# Reading an antibody interface, swap by swap

The starting design is an antibody Fv that sits against the helices of a transposase-like protein from Bacillales.

Target: MAKFSIEQKIQAVERYINGHESMNGIAKDIGVTRRVISDWVRLYQENGREAFLKSYTNYSAEFKMNVLNYMNETGTSSIDTAAIFNISSPGLIRTWKIKFEIGGYDTLVSK

Starting design: VH: EVQLVQSGAEVKKPGSSVKVSCKASGYNFTKSIMHWVRQAPGQGLEWIGYIIILNGRTKYAQKFQGRVTLTSDKSTSTAYMELSSLRSEDTAVYYCARLDVRNWRLDVWGQGTTVTVSS VL: DIQMTQSPSSLSASVGDRVTITCRASEHIIFFLSWYQQKPGKVPKLLIYNADNLQEGVPSRFSGSGSGTDFTLTISSLQPEDVATYYCQHLKFPPFTFGQGTRLEIK

Backbone model:
Amino acid sequence: MAKFSIEQKIQAVERYINGHESMNGIAKDIGVTRRVISDWVRLYQENGREAFLKSYTNYSAEFKMNVLNYMNETGTSSIDTAAIFNISSPGLIRTWKIKFEIGGYDTLVSK
Amino acid sequence: EVQLVQSGAEVKKPGSSVKVSCKASGYNFTKSIMHWVRQAPGQGLEWIGYIIILNGRTKYAQKFQGRVTLTSDKSTSTAYMELSSLRSEDTAVYYCARLDVRNWRLDVWGQGTTVTVSS
Amino acid sequence: DIQMTQSPSSLSASVGDRVTITCRASEHIIFFLSWYQQKPGKVPKLLIYNADNLQEGVPSRFSGSGSGTDFTLTISSLQPEDVATYYCQHLKFPPFTFGQGTRLEIK
Repeated sequence: MAKFSIEQKIQAVERYINGHESMNGIAKDIGVTRRVISDWVRLYQENGREAFLKSYTNYSAEFKMNVLNYMNETGTSSIDTAAIFNISSPGLIRTWKIKFEIGGYDTLVSK
Repeated sequence: EVQLVQSGAEVKKPGSSVKVSCKASGYNFTKSIMHWVRQAPGQGLEWIGYIIILNGRTKYAQKFQGRVTLTSDKSTSTAYMELSSLRSEDTAVYYCARLDVRNWRLDVWGQGTTVTVSS
Repeated sequence: DIQMTQSPSSLSASVGDRVTITCRASEHIIFFLSWYQQKPGKVPKLLIYNADNLQEGVPSRFSGSGSGTDFTLTISSLQPEDVATYYCQHLKFPPFTFGQGTRLEIK
């Protein structure tokens, strides 16, 4: 997988928001799927530059529980929840949910 | 700075309705959940309900079901609580409070709106 | 509905004392428990969220502990400005009920 810098992701998002280019067109141009562009746009609109900043810290078990409780209470999709909580992958949330349902809170604690 | 500013005090007669506003500023109003809490004179805090700003869905405490309506206006960043069929025991200070979904906390409260129900 | 029961309903203590207030949930709420301070005529102020997280700007003499059904708010050294009523509230699922309150006074 090609990695994109924060500035490259912001440029792609700005081409959509301000440059009025299509998501399909941008995706084709930079070699990703339309869904990748859509995910970046949604994250950026919710979080600004913070959406793309690198993090070397794991999510805490408490944070994961807040996310799961939010989804349960609101009926919000994992995609929208990820944008709201600035989580890079909705798949992480689905993984946390499965772990919690099988083994409770302790399964969310890292290492 | 995050603020919630509520509408002014109301004096109402039994059987009437009241609509309290709560204007939010300094944060992304759409990403949050607005809670409403009341406190009768000399009494504790009582949860009324919440509204999910993103989609307009609500939950109410059972004792208010059928009498309370929570709404919001994203364009003005304002939440509303309407309570109908007012009784003297509805005399209270009414608060809005935002739920910070990231930390799951009611960290910012409005200044309160006093509603007095008397004949 | 989850009922929140605080103990004691009121207490009186001296400046410098360690004060402990408890809150019991009728059902397991994991850690979704907040503590509030309210002075007369003032809005409630968040002290502790998710059982043991200190809210920004709250003095470090305040701490929270517990999980499941039993929770504790502790003031390590009581100060005169801590005279208030204290409430717990669960945030697990609606209705998000409060405890009945604990009135704290200085002897």

Numbering runs sequentially along each chain. VH loops lie over target Tyr70, Thr74, Ile84 and Phe85, while VL loops cover target Glu62, Met65 and Asn69. Both chains reach target Asn66 and Glu73.

Every structure and outcome here is computed, not measured in a lab. Each design is compared with the incumbent, the best one so far.

## VL Phe32→Thr

Q: VL Phe32 rests against target Met65 and Asn69. Does the binder bind better with threonine here?

A: No, predicted binding is far worse, and the starting design stays. No reliable bound arrangement emerges, so the new contacts are unknown. Threonine is probably too small to replace the ring's broad surface.

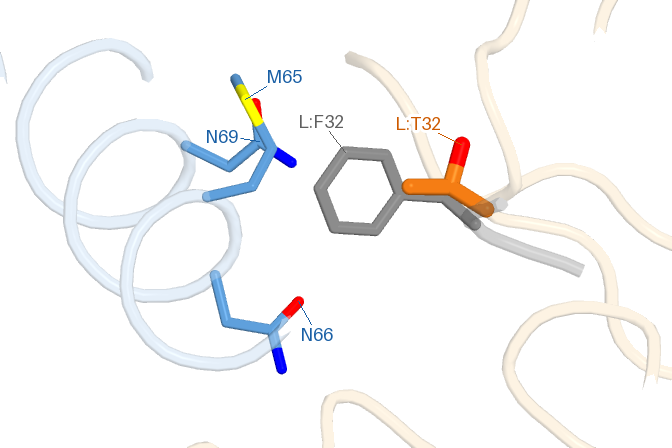
VL Phe32→Thr beside target Met65, Asn66 and Asn69, with the old side chain gray, the new one orange and target residues blue. Dashes in these pictures mark polar contacts in a single prediction; the text goes by what most predictions agree on, which may be fewer bonds.

## VH Trp104→Phe

Q: VH Trp104, in CDR-H3, leans on target Asn66 and Tyr70. Could phenylalanine give a tighter hold?

A: Yes, the modelled hold is tighter, and this becomes the incumbent. Phenylalanine touches the same residues, so the contacts don't explain the gain. The smaller ring may simply fit more easily.

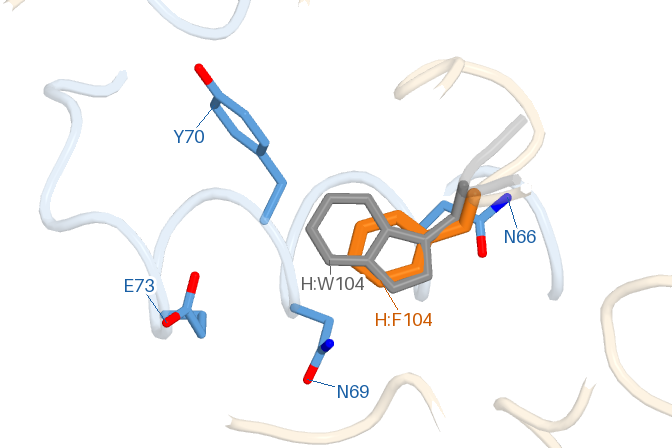
VH Trp104→Phe with target Asn66, Asn69, Tyr70 and Glu73.

## VL Pro94→Ser

Q: VL Pro94, in CDR-L3, sits against target Glu73. With serine, would the complex be more or less stable?

A: Much more stable, by prediction, so the swap carries forward. Serine hydrogen-bonds to target Glu73 through both backbone and side chain. Proline has neither a backbone NH nor a hydroxyl to offer a carboxylate, which likely explains the difference. Hydrogen bonds also appear from VL Asn50 to target Glu62 and from the VL Leu91 backbone to target Asn69.

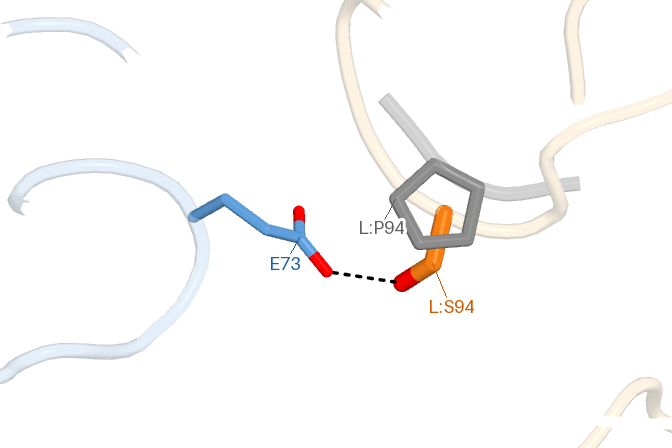
VL Pro94→Ser with target Glu73.

## VH Ile33→Trp and VL Phe93→Leu

Q: VH Ile33 contacts target Tyr70, and VL Phe93 only grazes target Glu73. Should I worry that tryptophan and leucine, respectively, might wreck binding?

A: Yes, binding is predicted to worsen sharply, and the incumbent stands. The tryptophan spreads across target Tyr70, Glu73 and Thr74, while the leucine brushes target Asn72 and Glu73. Elsewhere, VH Lys31 leaves target Ile84, VH Lys59 loses its hydrogen bond to the target Glu73 backbone, and VL Asn50 loses its bond to target Glu62. Crowding by the large ring is plausible, but neither swap is tested alone.

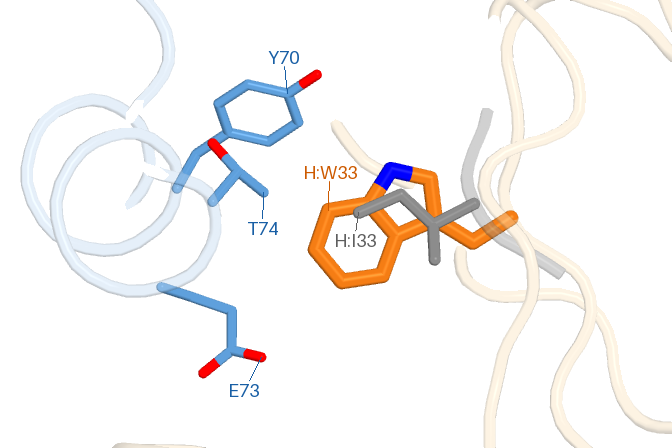
VH Ile33→Trp with target Tyr70, Glu73 and Thr74.

## VL Phe31→Tyr

Q: VL Phe31 lies against target Glu62, Met65 and Tyr105. With tyrosine, is binding tightened or loosened?

A: Seemingly neither, in the prediction, so the incumbent stays. Tyrosine keeps the packing and hydrogen-bonds to target Asn66 and the target Glu62 backbone. VL Asn50 loses its bonds to those same residues, suggesting an even trade.

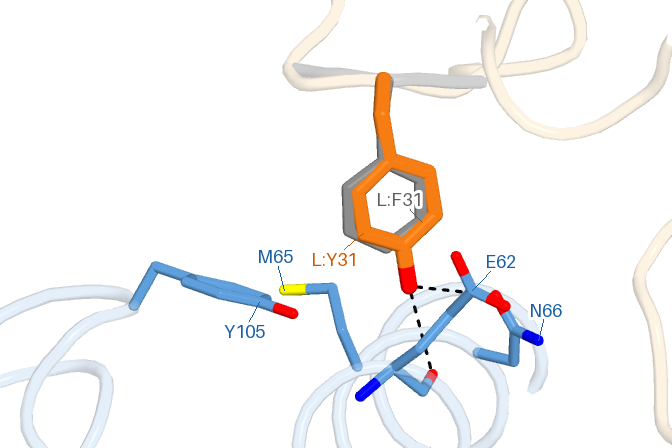
VL Phe31→Tyr with target Glu62, Met65, Asn66 and Tyr105.

## VH Arg102→Gly and VH Phe104→Asn

Q: VH Arg102 touches target Phe63, bonds to the target Phe85 backbone, and uses its own backbone to bond to target Asn66. VH Phe104 meets target Asn66 and Tyr70. How do glycine and asparagine, respectively, rate for binding?

A: Most likely neutral, as modelled, and neither is kept. Glycine retains only the backbone bond, and asparagine packs only against target Asn66. The contacts don't explain why losing so much costs so little.

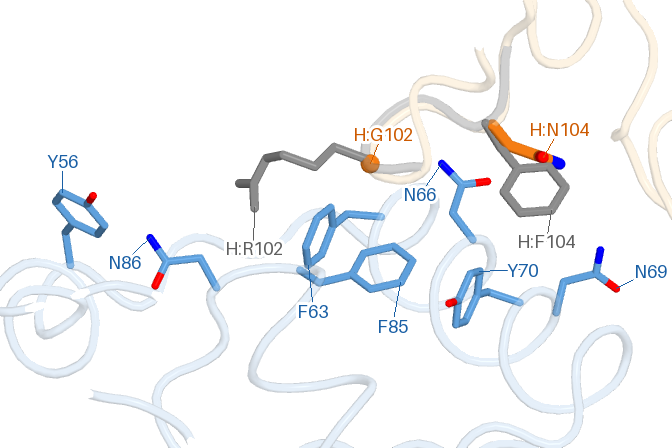
VH Arg102→Gly and VH Phe104→Asn with nearby target residues including Phe63, Asn66, Tyr70 and Phe85.

## VH Ile33→Val

Q: VH Ile33 nestles against target Tyr70. Does the binder bind better with valine?

A: No, predicted binding is about the same, and isoleucine stays. The shorter valine hardly reaches target Tyr70, suggesting that close packing here contributes little.

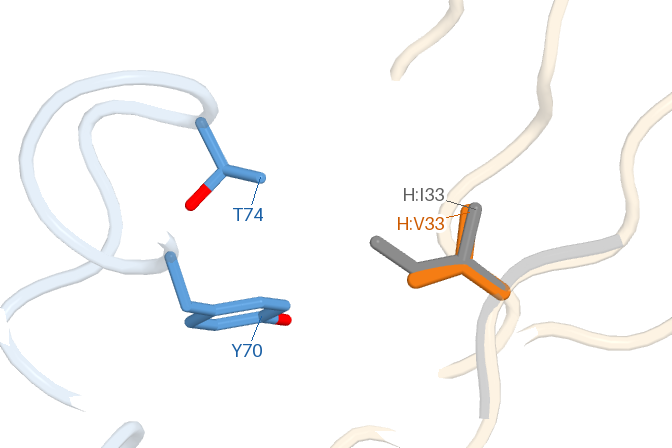
VH Ile33→Val with target Tyr70 and Thr74.

## VH Ile52→Leu

Q: VH Ile52, in CDR-H2, rests on target Thr74. Could leucine give a tighter hold?

A: No, the computed hold stays similar, and the incumbent remains. Leucine reaches target Tyr70 as well as Thr74, but VH Lys59 loses its bond to the target Glu73 backbone. The changes may cancel.

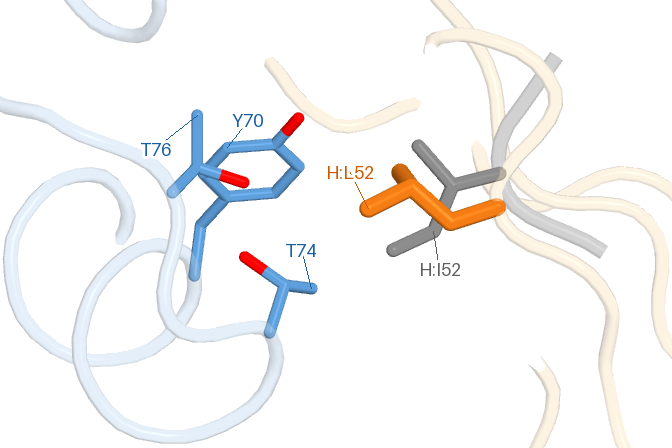
VH Ile52→Leu with target Tyr70, Thr74 and Thr76.

## VL Lys92→Pro

Q: The backbone of VL Lys92 hydrogen-bonds to target Asn69. With proline, would the complex be more or less stable?

A: Far less stable, the prediction says, so the swap is dropped. Proline touches target Asn69 without the hydrogen bond. VL Phe31 also loses target Met65, VL Phe32 loses target Asn66, and VL Asn50 loses its bond to target Glu62. Proline's constrained backbone probably reshapes CDR-L3 and unsettles neighboring loops.

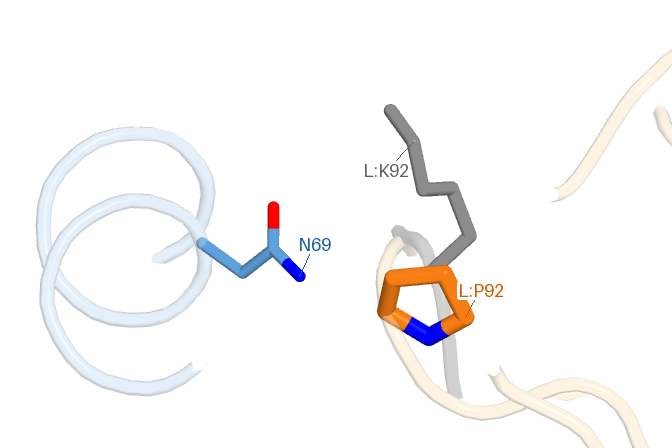
VL Lys92→Pro with target Asn69.

## VH Asn103→Gly

Q: VH Asn103 only skims target Asn66. Should I worry that glycine might wreck binding?

A: No, it is predicted to leave binding alone, and the incumbent holds. Glycine's contact is just as faint, though VL Asn50 loses its bond to target Glu62. The asparagine side chain seems to contribute little.

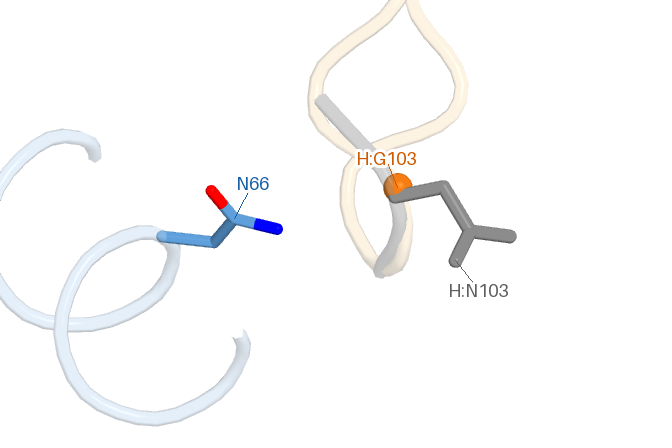
VH Asn103→Gly with target Asn66.

## VH Phe104→Tyr and VL Lys92→Arg

Q: VH Phe104 sits on target Asn66 and Tyr70, and VL Lys92 bonds to target Asn69 through its backbone. With tyrosine and arginine, respectively, is binding tightened or loosened?

A: Neither, by the look of the prediction, so the pair is set aside. Both retain the old contacts and add side-chain hydrogen bonds to target Asn69, which tyrosine also packs against. Such bonds may only repay the cost of displacing water from polar groups.

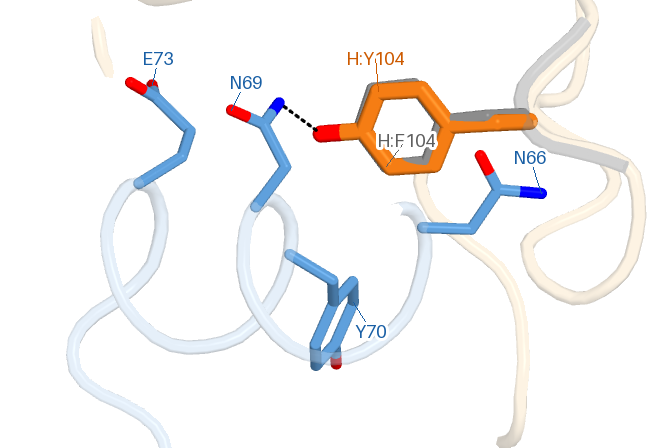
VH Phe104→Tyr with target Asn66, Asn69, Tyr70 and Glu73.

## VH Arg57→Glu and VL Phe32→Tyr

Q: VH Arg57 bonds to the target Thr74 backbone, and VL Phe32 now covers target Met65, Asn66 and Asn69. How do glutamate and tyrosine, respectively, rate for binding?

A: Probably neutral, as computed, leaving the incumbent in place. Glutamate gives up the bond and scarcely meets target Thr74. Tyrosine preserves the ring's packing and adds hydrogen bonds to the backbone of target Met65 and Asn66 and the latter's side chain. VH Asn28 also gains a bond to target Glu46. Gains may be masking a loss.

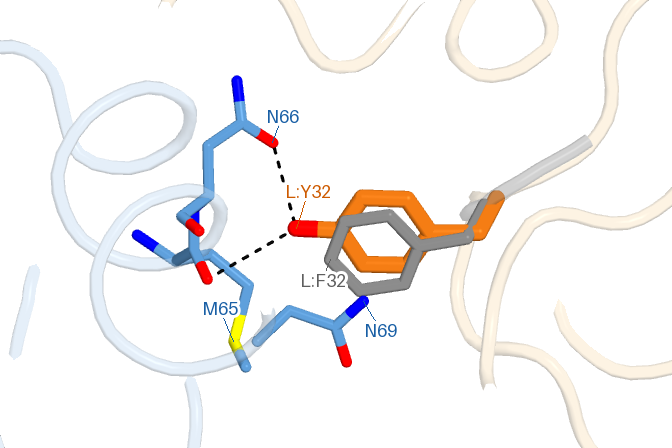
VL Phe32→Tyr with target Met65, Asn66 and Asn69.

## VH Leu54→Ile

Q: VH Leu54 contacts target Asp80 and Ile84. Does the binder bind better with isoleucine?

A: No, expected binding is about the same, and leucine stays. Isoleucine loses target Asp80 but keeps target Ile84, likely the more useful partner for a hydrophobic side chain.

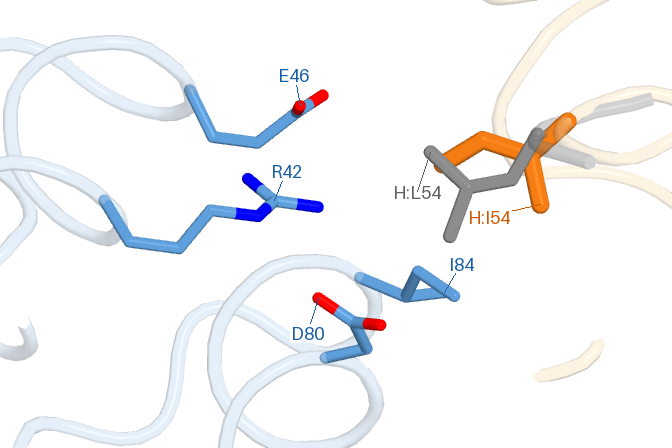
VH Leu54→Ile with target Arg42, Glu46, Asp80 and Ile84.

## VH Asn103→Lys and VL Lys92→Arg

Q: VH Asn103 brushes target Asn66, and the VL Lys92 backbone bonds to target Asn69. Could lysine and arginine, respectively, give a tighter hold?

A: Yes, the predicted hold is tighter, and this is the new incumbent. Arginine keeps the backbone bond and adds a side-chain bond to target Asn69, while lysine still only grazes target Asn66. Arginine made the same bonds in an earlier neutral pairing, so contacts alone don't explain the gain, and neither swap can take sole credit.

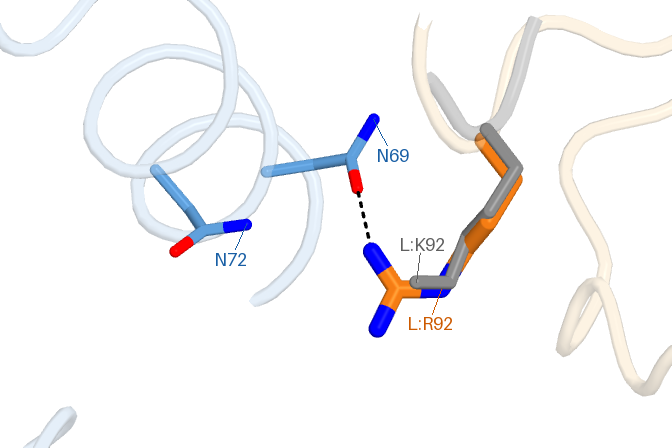
VL Lys92→Arg with target Asn69 and Asn72.

## VL Arg92→Tyr

Q: VL Arg92 bonds to target Asn69 through backbone and side chain. With tyrosine, would the complex be more or less stable?

A: Less stable, as modelled, so arginine stays. Tyrosine lies against target Asn69 but loses the hydrogen bonding. As with proline, packing seems a poor substitute for the backbone bond that lysine and arginine both preserve.

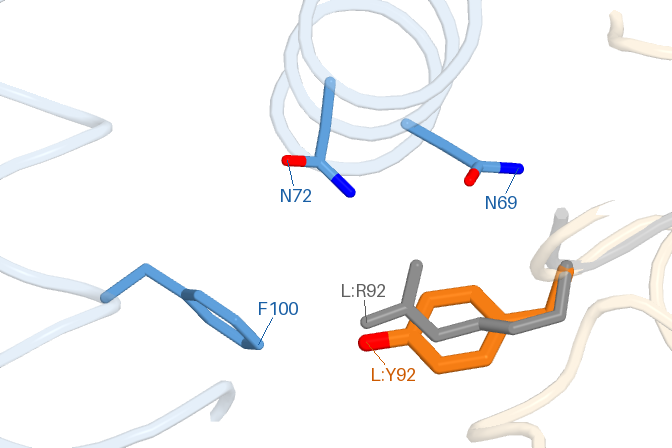
VL Arg92→Tyr with target Asn69, Asn72 and Phe100.

## The resulting design

The best design carries VH Asn103→Lys, VH Trp104→Phe, VL Lys92→Arg and VL Pro94→Ser. Its interface is confidently modelled, and it is predicted to bind far better than the start.

Final design: VH: EVQLVQSGAEVKKPGSSVKVSCKASGYNFTKSIMHWVRQAPGQGLEWIGYIIILNGRTKYAQKFQGRVTLTSDKSTSTAYMELSSLRSEDTAVYYCARLDVRKFRLDVWGQGTTVTVSS VL: DIQMTQSPSSLSASVGDRVTITCRASEHIIFFLSWYQQKPGKVPKLLIYNADNLQEGVPSRFSGSGSGTDFTLTISSLQPEDVATYYCQHLRFSPFTFGQGTRLEIK

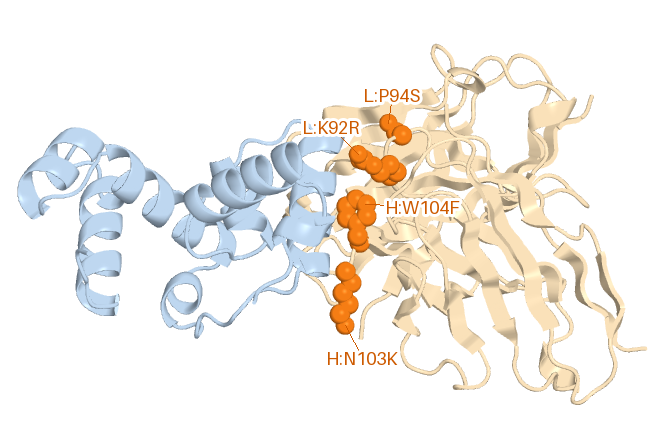
The whole final complex, with the target pale blue, the binder pale orange and side chains that differ from the start as orange spheres.

## What this target wants

The predictions favor a CDR-L3 that hydrogen-bonds to target Asn69 and Glu73. That means serine at VL 94, the clearest single-swap gain, and a long, flexible residue at VL 92, with arginine alongside VH Lys103 faring best.

They also favor aromatic rings over the target Met65 patch, at VL 32 especially, with phenylalanine or tyrosine at VL 31. Against target Asn66 and Tyr70, phenylalanine beats tryptophan at VH 104, although a ring there may not be essential. VH 33, 52 and 54 accept similar aliphatic side chains.

The predictions argue against threonine at VL 32, proline at VL 92 or 94, tyrosine at VL 92, and pairing VH Trp33 with VL Leu93. Extra hydrogen bonds often bring no predicted gain, so check what the neighboring residues give up.